How does a small protein hold on to a surface that mixes greasy side chains with charged ones and with exposed backbone? It has to cover the first, complement the second and offer hydrogen bonds to the third. That was the problem posed by our target, an ImmA/IrrE family metallo-endopeptidase from Leptospira, or possibly one domain of it. The structures and effects I describe all came from a predictive model, and real binding may differ.

The target sequence was: MNDLRRKEINAKADELRMFLELKVPLDLVQSVEKLGGRVFEDESLPFEALIKKDEKSNKFEIRLQGNHSEVRKRFSIAHEIAHLILHMNYDYKNHSWLGETEYKDSVLYRYGFTKEEYEANEFAAAFLMPAEEFKLISNKNYHSESEIYKIKPIAEYFKVSMDAVKNRGRWLQIFAWD

The starting minibinder, of 72 residues, was: MPVPDGQTRPYRPDPERDRRNAEQLARYRAALEAGEITLAQFQQLFAELEEKRGVNDAALEAILDVVERFSQ

A model of the two together, with the target as the first chain:
Amino acid sequence: MNDLRRKEINAKADELRMFLELKVPLDLVQSVEKLGGRVFEDESLPFEALIKKDEKSNKFEIRLQGNHSEVRKRFSIAHEIAHLILHMNYDYKNHSWLGETEYKDSVLYRYGFTKEEYEANEFAAAFLMPAEEFKLISNKNYHSESEIYKIKPIAEYFKVSMDAVKNRGRWLQIFAWD
Amino acid sequence: MPVPDGQTRPYRPDPERDRRNAEQLARYRAALEAGEITLAQFQQLFAELEEKRGVNDAALEAILDVVERFSQ
């Protein structure tokens, strides 16, 4: 994923959040409902999550592994929304699929090490952790004497994992990579 | 100078690190293209490099292009 595409993905995430009138920390189930979808939890799911189009209703469904933590489930929902917006040609303003209705459920993107999976992770991070607010909250948790950021308060603010915060800050060029 | 989990240092540009990482990635790509390692081994080596040393967007884009070519 190049720098221009990364900026585009961040802008798309911001645009969606503003359209849905969402506040940090986001209510992801409500986000899905506003988009015209439904969330299901399934303890027997053999992978993290998936999104697919329901052929009868023309709505989408997100299915989650039910045995994961709440922060993990929230990121999984955001990740599947990313596929919907970036990779499945869904028109969220009209609750419809654009153009030719060629779509793939998100399982088709998950095999291997793909551009689409990196894009979905960037979108999910940007959706949950807006860049400008992330910078402000990180600055509030910077300890100048030791020259370190405390990650846990940032993760609590956005209701995401500490790993998600670390990755967000690295790609935003706020946190060191080591 | 590693930091404890739950803490991190500010970002600092490090062109020498970036050059070393690019050189290491070029070696992994050469090994893959020569058939000395598999695509799965290449992906694991890249993931280890990314996690431990970081990569930039240019390096990531180059690697994803290689993976696409070998996944055809």
């Amino acid at each position: 994923m190049n720098d221009l595409r990364r900026k585009e993905i961040n802008a798309k995430a911001d645009e969606l959040r503003m359209f849905l009138e969402l506040k940090v920390p986001l209510d992801l189930v409500q986000s899905v409902e506003k988009l015209g979808g439904r969330v299901f939890e399934d303890e027997s799911l053999p992978f993290e999550a998936l999104i697919k189009k329901d052929e009868k209703s023309n709505k989408f469904e997100i299915r989650l592994q039910g045995n994961h933590s709440e922060v993990r489930k929230r990121f999984s929902i955001a990740h599947e929304i990313a596929h919907l917006i970036l990779h499945m040609n869904y028109d969220y303003k009209n609750h419809s699929w654009l153009g030719e209705t060629e779509y793939k459920d998100s399982v088709l993107y998950r095999y291997g090490f793909t551009k689409e999976e990196y894009e979905a992770n960037e979108f999910a991070a940007a959706f949950l952790m807006p860049a400008e607010e992330f910078k402000l909250i990180s600055n509030k948790n910077y300890h100048s004497e030791s020259e370190i950021y405390k990650i846990k308060p940032i993760a609590e603010y956005f209701k995401v994992s500490m790993d998600a915060v670390k990755n967000r800050g690295r790609w935003l060029q706020i946190f060191a990579w080591d | 100078m590693p930091v404890p989990d739950g803490q991190t240092r500010p970002y600092r540009p490090d062109p020498e690190r970036d050059r070393r990482n690019a050189e290491q990635l070029a070696r992994y790509r050469a090994a893959l293209e020569a058939g000395e390692i598999t695509l799965a081994q290449f992906q694991q080596l890249f993931a280890e490099l990314e996690e431990k040393r970081g990569v930039n967007d240019a390096a990531l884009e180059a690697i994803l292009d290689v993976v696409e070519r070998f996944s055809q």

Residues numbered above 100 belong to the target; lower numbers belong to the binder unless I say otherwise. At the outset, the binder's N-terminal loop paired its backbone with Y149, I151, I174 and A176. Its second and third helices lay against F113, Y118 and W171, with acidic side chains reaching K115 and the target's R6. A script chose the substitutions, and each mutant was built on, and compared with, the best design so far, which I call the incumbent.

We began with Y11→W and D57→E, which left predicted binding essentially unchanged. Tryptophan lay against Q173, I174 and F175 as tyrosine had, keeping the backbone hydrogen bond to I174. Glutamate preserved the salt bridge to the target's R6 but remained near the like charge of the target's D3. The starting design stayed the incumbent.

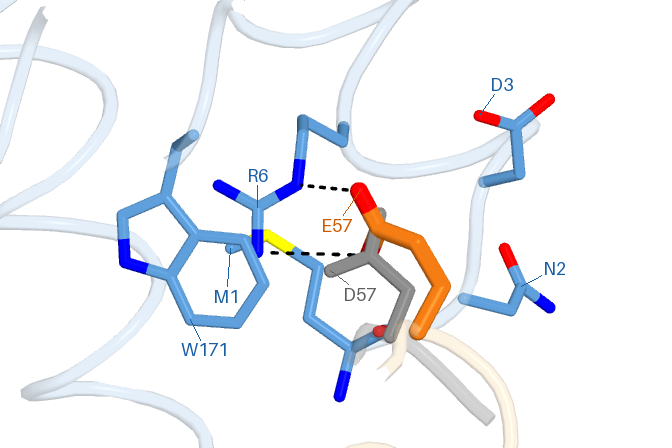
D57→E beside the target's D3, R6 and W171, with the old side chain gray, the new one orange and target residues blue. These views use one predicted model apiece and draw its polar contacts as dashes; the text goes by what most predictions agree on, which may be fewer bonds.

The combination R17→V, E50→W and L60→I was predicted to diminish binding. Position 17 lost a glancing contact with W177, and position 50 traded its hydrogen bond to Y118 for packing against Y118 and W171. Isoleucine at 60 no longer reached Y118, and E68 lost its salt bridge to K115. Perhaps the new shapes shifted the third helix.

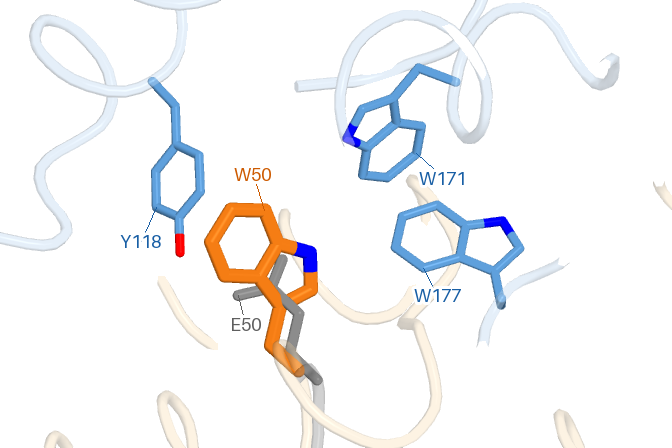
E50→W with the target's Y118, W171 and W177.

With Y11→W, Q43→T and E50→M, the mutant was predicted to bind better, and it became the incumbent. Positions 11 and 43 kept their partners, the latter still resting on F113. Methionine gave up the hydrogen bond to Y118 and packed against both Y118 and W177. A flexible, nonpolar chain plausibly suited those rings, though the gain belonged to all three substitutions together.

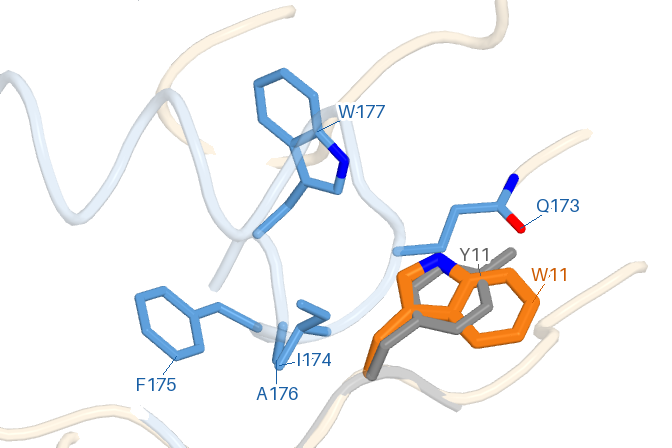
Y11→W alongside target residues Q173 through W177.

Next came G6→V, V55→L and E61→Y, predicted to bind worse. V6 kept the backbone bond to I151 and added packing on I151, M162 and K166. Y61 extended its reach from the target's N2 to the target's R5 and K115, while L55 only grazed W171. M50 slipped off W177, but with so much contact gained, the decline had no clear explanation.

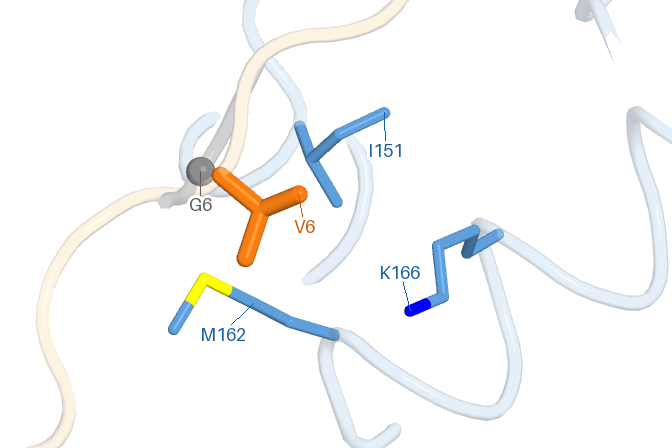
G6→V near the target's I151, M162 and K166.

K52→D, V55→Y and L60→I were predicted to diminish binding severely, and the model could no longer place the binder reliably. K52 and V55 had only brushed the target, whereas L60 had sat against Y118 and W171. Isoleucine branches closer to the backbone than leucine and may have fitted there poorly, although a charge reversal and a bulky ring came with it.

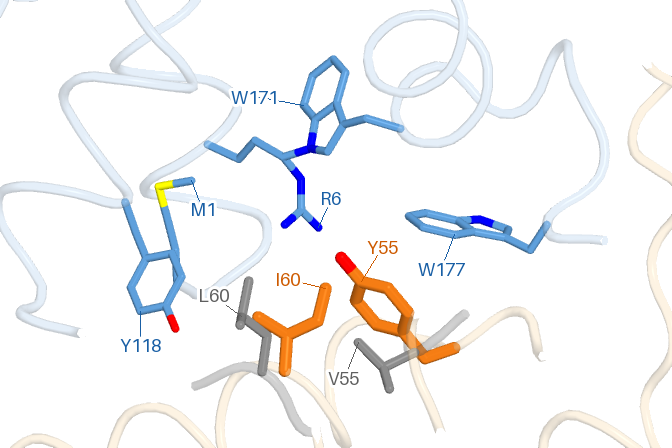
L60→I and V55→Y around the target's Y118, W171 and W177.

Predicted binding was also far worse for P10→Y, W11→L and L64→Y, with no trustworthy complex to inspect. P10 had rested on Y142 and Y149, W11 on Q173 through F175, and L64 among F113, K115 and Y118. Losing proline's rigidity, shrinking residue 11 or crowding position 64 could each have done harm.

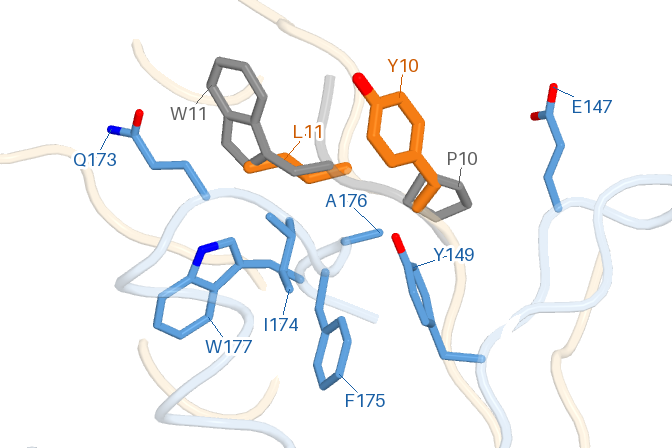
W11→L and P10→Y with the target's Y149, I174 and F175.

The mutant carrying F46→W, A47→S and L60→S was predicted to bind worse. W46 still covered F113, but S47 scarcely met it. Serine at 60 lost W171 and only skimmed Y118 and the target's M1, as one might expect of a small polar group replacing leucine. R17 gained contact with W177 while M50 lost it, and D65 and E68 both let go of K115.

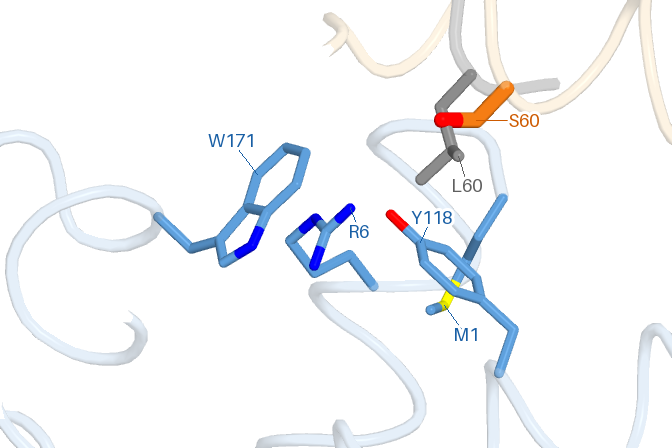
L60→S facing the target's M1, R6, Y118 and W171.

D57→E, E61→D and V67→S looked conservative, yet they were predicted to diminish binding greatly, leaving the docking uncertain. D57 had paired with the target's R6, E61 had touched the target's N2, and V67 had lain on F113. Since D57→E had been tolerated earlier, suspicion fell more on the shortened acid at 61 or the polar serine beside F113.

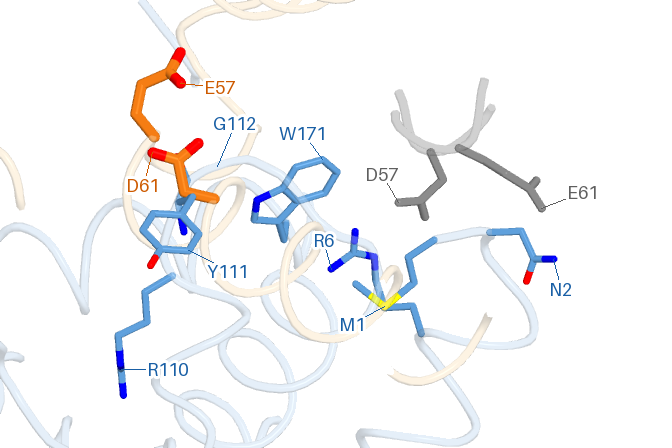
D57→E and E61→D, laid onto the earlier design's pose, near the target's N2, R6 and W171.

For P10→Q, E51→R and L64→N, the prediction was much worse binding and no dependable pose. P10 and L64 had both packed against aromatic rings, which polar amides would probably cover less well. E51 had formed a salt bridge with R170, so arginine there risked turning attraction into repulsion.

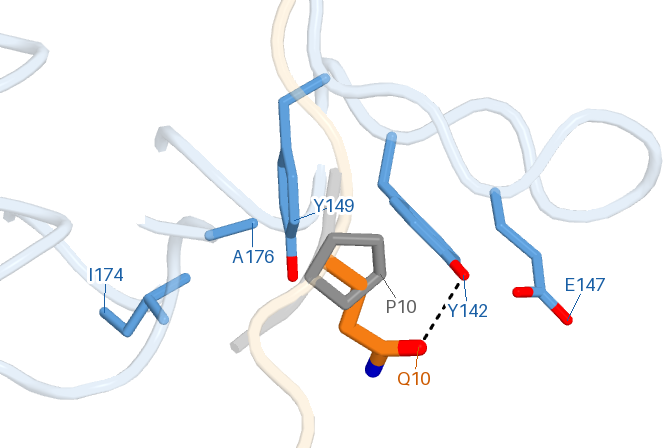
P10→Q beside the target's Y142, E147 and Y149.

R9→V with E61→R was likewise predicted to bind far worse, with no settled placement. R9 had bonded to A176 through its backbone, which valine could in principle also do, so that contact did not explain the result. At 61, next to the target's N2, arginine may have brought unwelcome positive charge toward a basic region.

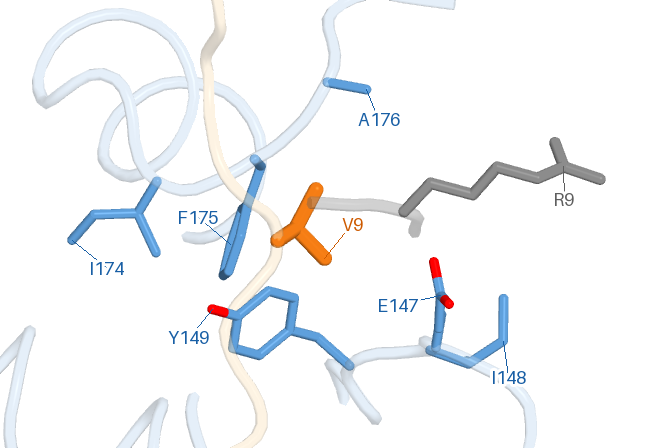
R9→V, laid onto the earlier design's pose, with the target's Y149, F175 and A176.

Then Q7→D, A47→H and D57→L were predicted to diminish binding. D7 gained a salt bridge to K150 and a hydrogen bond to the I151 backbone, but G6 lost its own bond to I151. H47 left F113 and barely reached Y118. Leucine at 57 packed on W171 and escaped the repulsion from the target's D3, at the price of the salt bridge to the target's R6. M50 moved from W177 to W171, and D65 released K115.

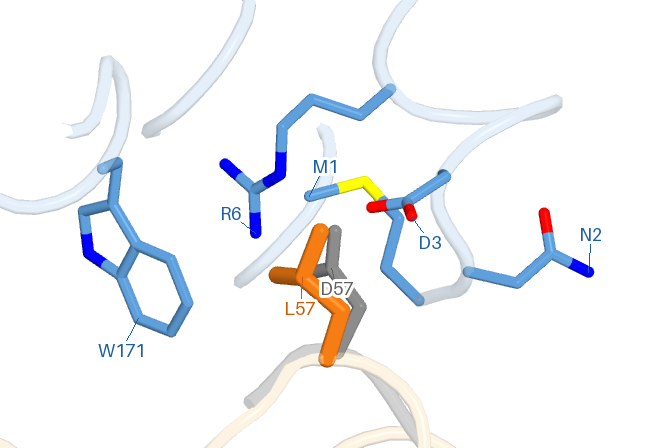
D57→L among the target's D3, R6 and W171.

A large drop in binding was predicted for Q7→N, T43→E and E61→L, and no convincing complex emerged. Q7 had stretched along I148 and K150, T43 had touched F113, and E61 had met the target's N2. A charge beside the F113 ring seemed a possible liability, as did yet another departure from glutamate at 61.

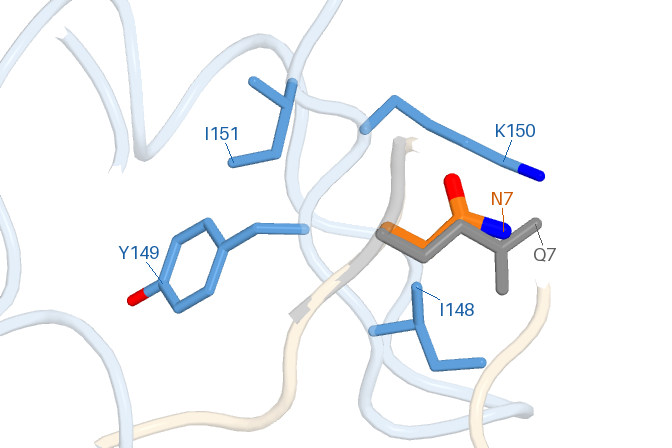
Q7→N next to the target's I148, K150 and I151.

T8→L, G54→R and N56→M gave a mutant predicted to bind much worse, its position on the target unresolved. T8 had nestled among Y149, I151 and F175, hydrogen bonding to the backbones of Y149 and A176, and leucine may have been too long for that space. G54 and N56 had hardly touched the target, but they may have shaped the turn between helices.

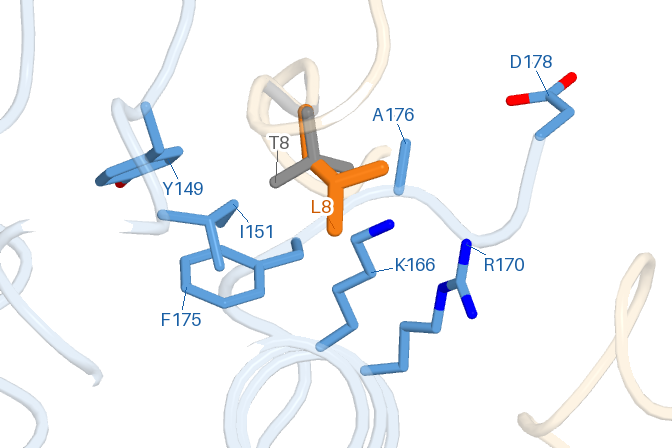
T8→L surrounded by the target's Y149, I151, F175 and A176.

G54→A, N56→D and D57→T were also predicted to diminish binding sharply, again without a reliable pose. Threonine could not replace the salt bridge from D57 to the target's R6. And glycine, here only grazing W177, allows backbone angles that other residues resist, so replacing G54 may have strained the turn.

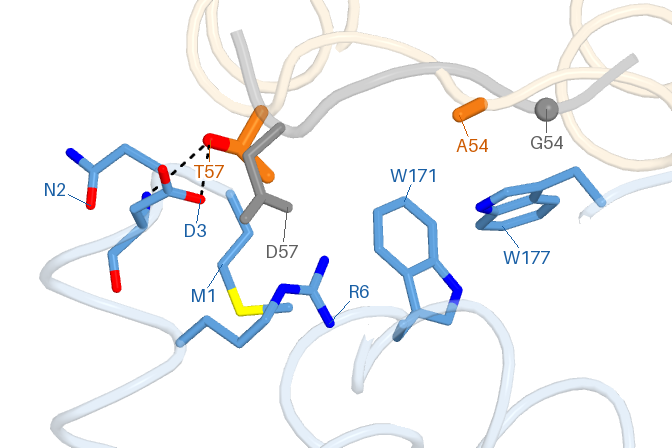
D57→T and G54→A near the target's R6, W171 and W177.

With W11→E, M50→A and V55→I, predicted binding was far worse and the arrangement could not be trusted. W11 had covered I174 and F175, and M50 had spanned Y118 and W177; an acid and a methyl group probably left those surfaces poorly covered. V55 had made only light contact with W171 and W177.

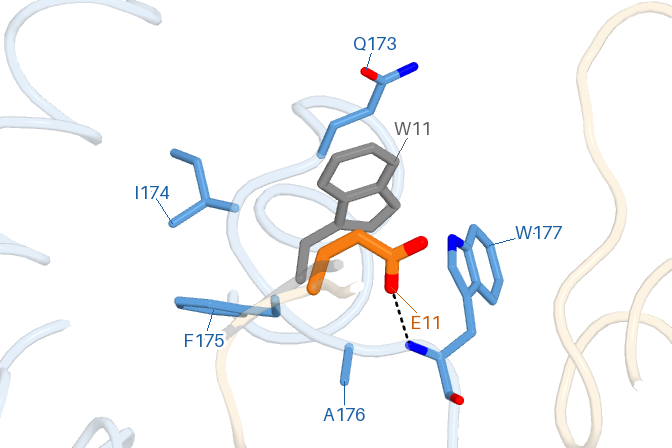
W11→E against the target's Q173, I174 and F175.

The pair T8→V and I63→V was predicted to boost binding, and this mutant took over as incumbent. Valine, much the same shape as threonine, gave up the hydrogen bond to A176 but kept the backbone pairing with Y149 and the packing on Y149, I151 and F175, adding K166. A compact nonpolar group apparently suited this greasy recess. Position 63 made no steady contact before or after, though it might have acted indirectly, and L64 now also touched T114.

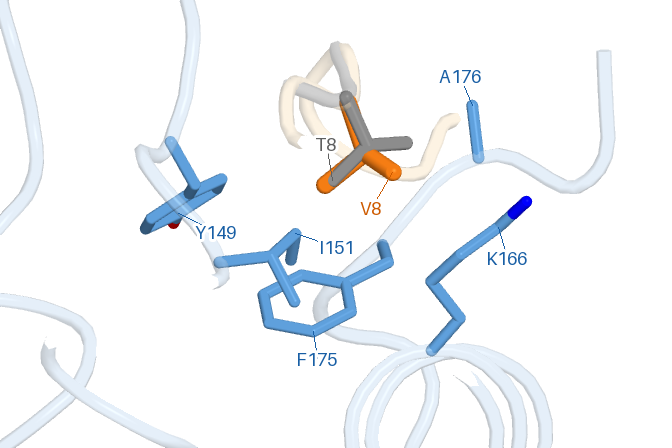
T8→V among the target's Y149, I151, K166 and F175.

G6→D, Y28→W and D57→E together were predicted to bind better still, giving a new incumbent. The binder's D6 retained the backbone bond to I151, its D5 gained a hydrogen bond to K166, and position 28 stayed clear of the target. E57 kept the salt bridge to the target's R6, packed on that arginine and W171, and no longer sat close to the target's D3. E51 lost its bridge to R170. Because D57→E had brought no gain in other company, I could not credit it alone.

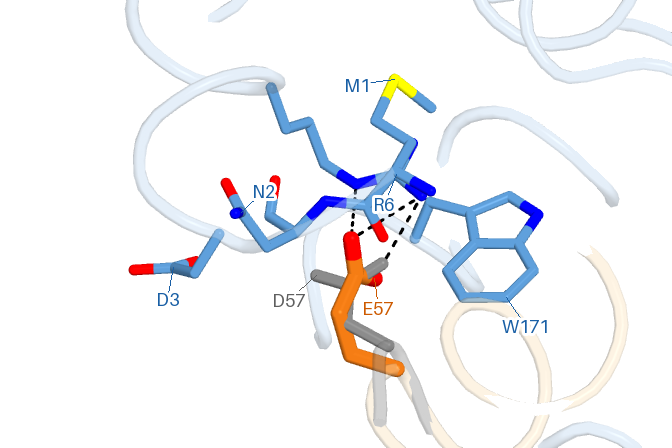
D57→E with the target's D3, R6 and W171.

Q7→E, T43→A and E57→D were predicted to diminish binding. E7 added a salt bridge to K150, and A43 still touched F113, but F46 came off that ring. Aspartate at 57 kept its bridge to the target's R6 while returning to the vicinity of the target's D3. That repulsion and the thinner cover on F113 may have outweighed the new ion pair.

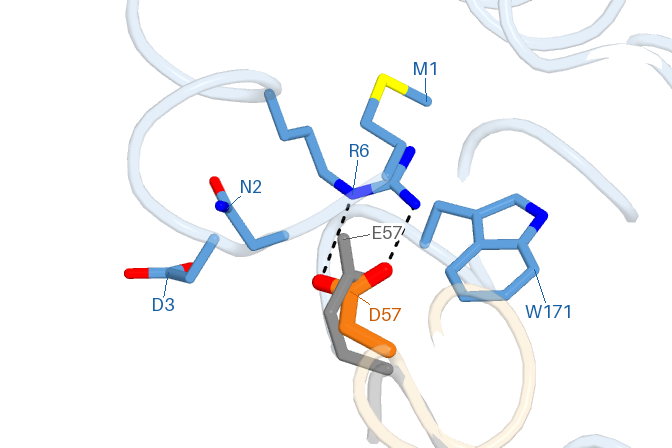
E57→D beside the target's D3, R6 and W171.

The best design overall therefore carried G6→D, T8→V, Y11→W, Y28→W, Q43→T, E50→M, D57→E and I63→V. It was predicted to bind far better than the starting design, with a confidently modelled interface.

Its sequence was: MPVPDDQVRPWRPDPERDRRNAEQLARWRAALEAGEITLAQFTQLFAELMEKRGVNEAALEAVLDVVERFSQ

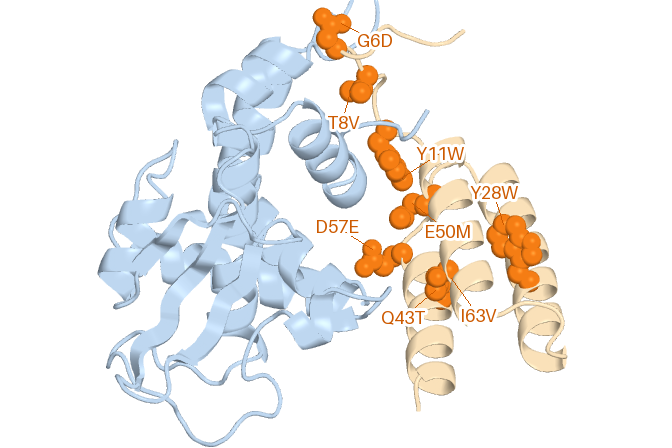
The whole final complex, with the target pale blue, the binder pale orange and side chains that differ from the start as orange spheres.

So what did this target want? Remembering that substitutions always came in groups, the predictions favored a loop, binder residues 6 to 11, paired backbone to backbone with Y149, I151, I174 and A176. It did best with a compact nonpolar residue at 8, proline at 10 and an aromatic ring at 11. On the helices, they favored T43, F46 and A47 over F113, methionine at 50 toward W177, and leucines at 60 and 64 against Y118 and its neighbors. They also favored acids: glutamate at 57 for the target's R6, E61 beside the target's N2, and D65 and E68 for K115.

The things to avoid, by these predictions, were polar or reshaped replacements for those leucines, loss of the acid at 57, and changes to G54, V55 or E61. New salt bridges to K150 did not rescue the mutants that made them, and extra contacts were a poor bargain when established packing was lost.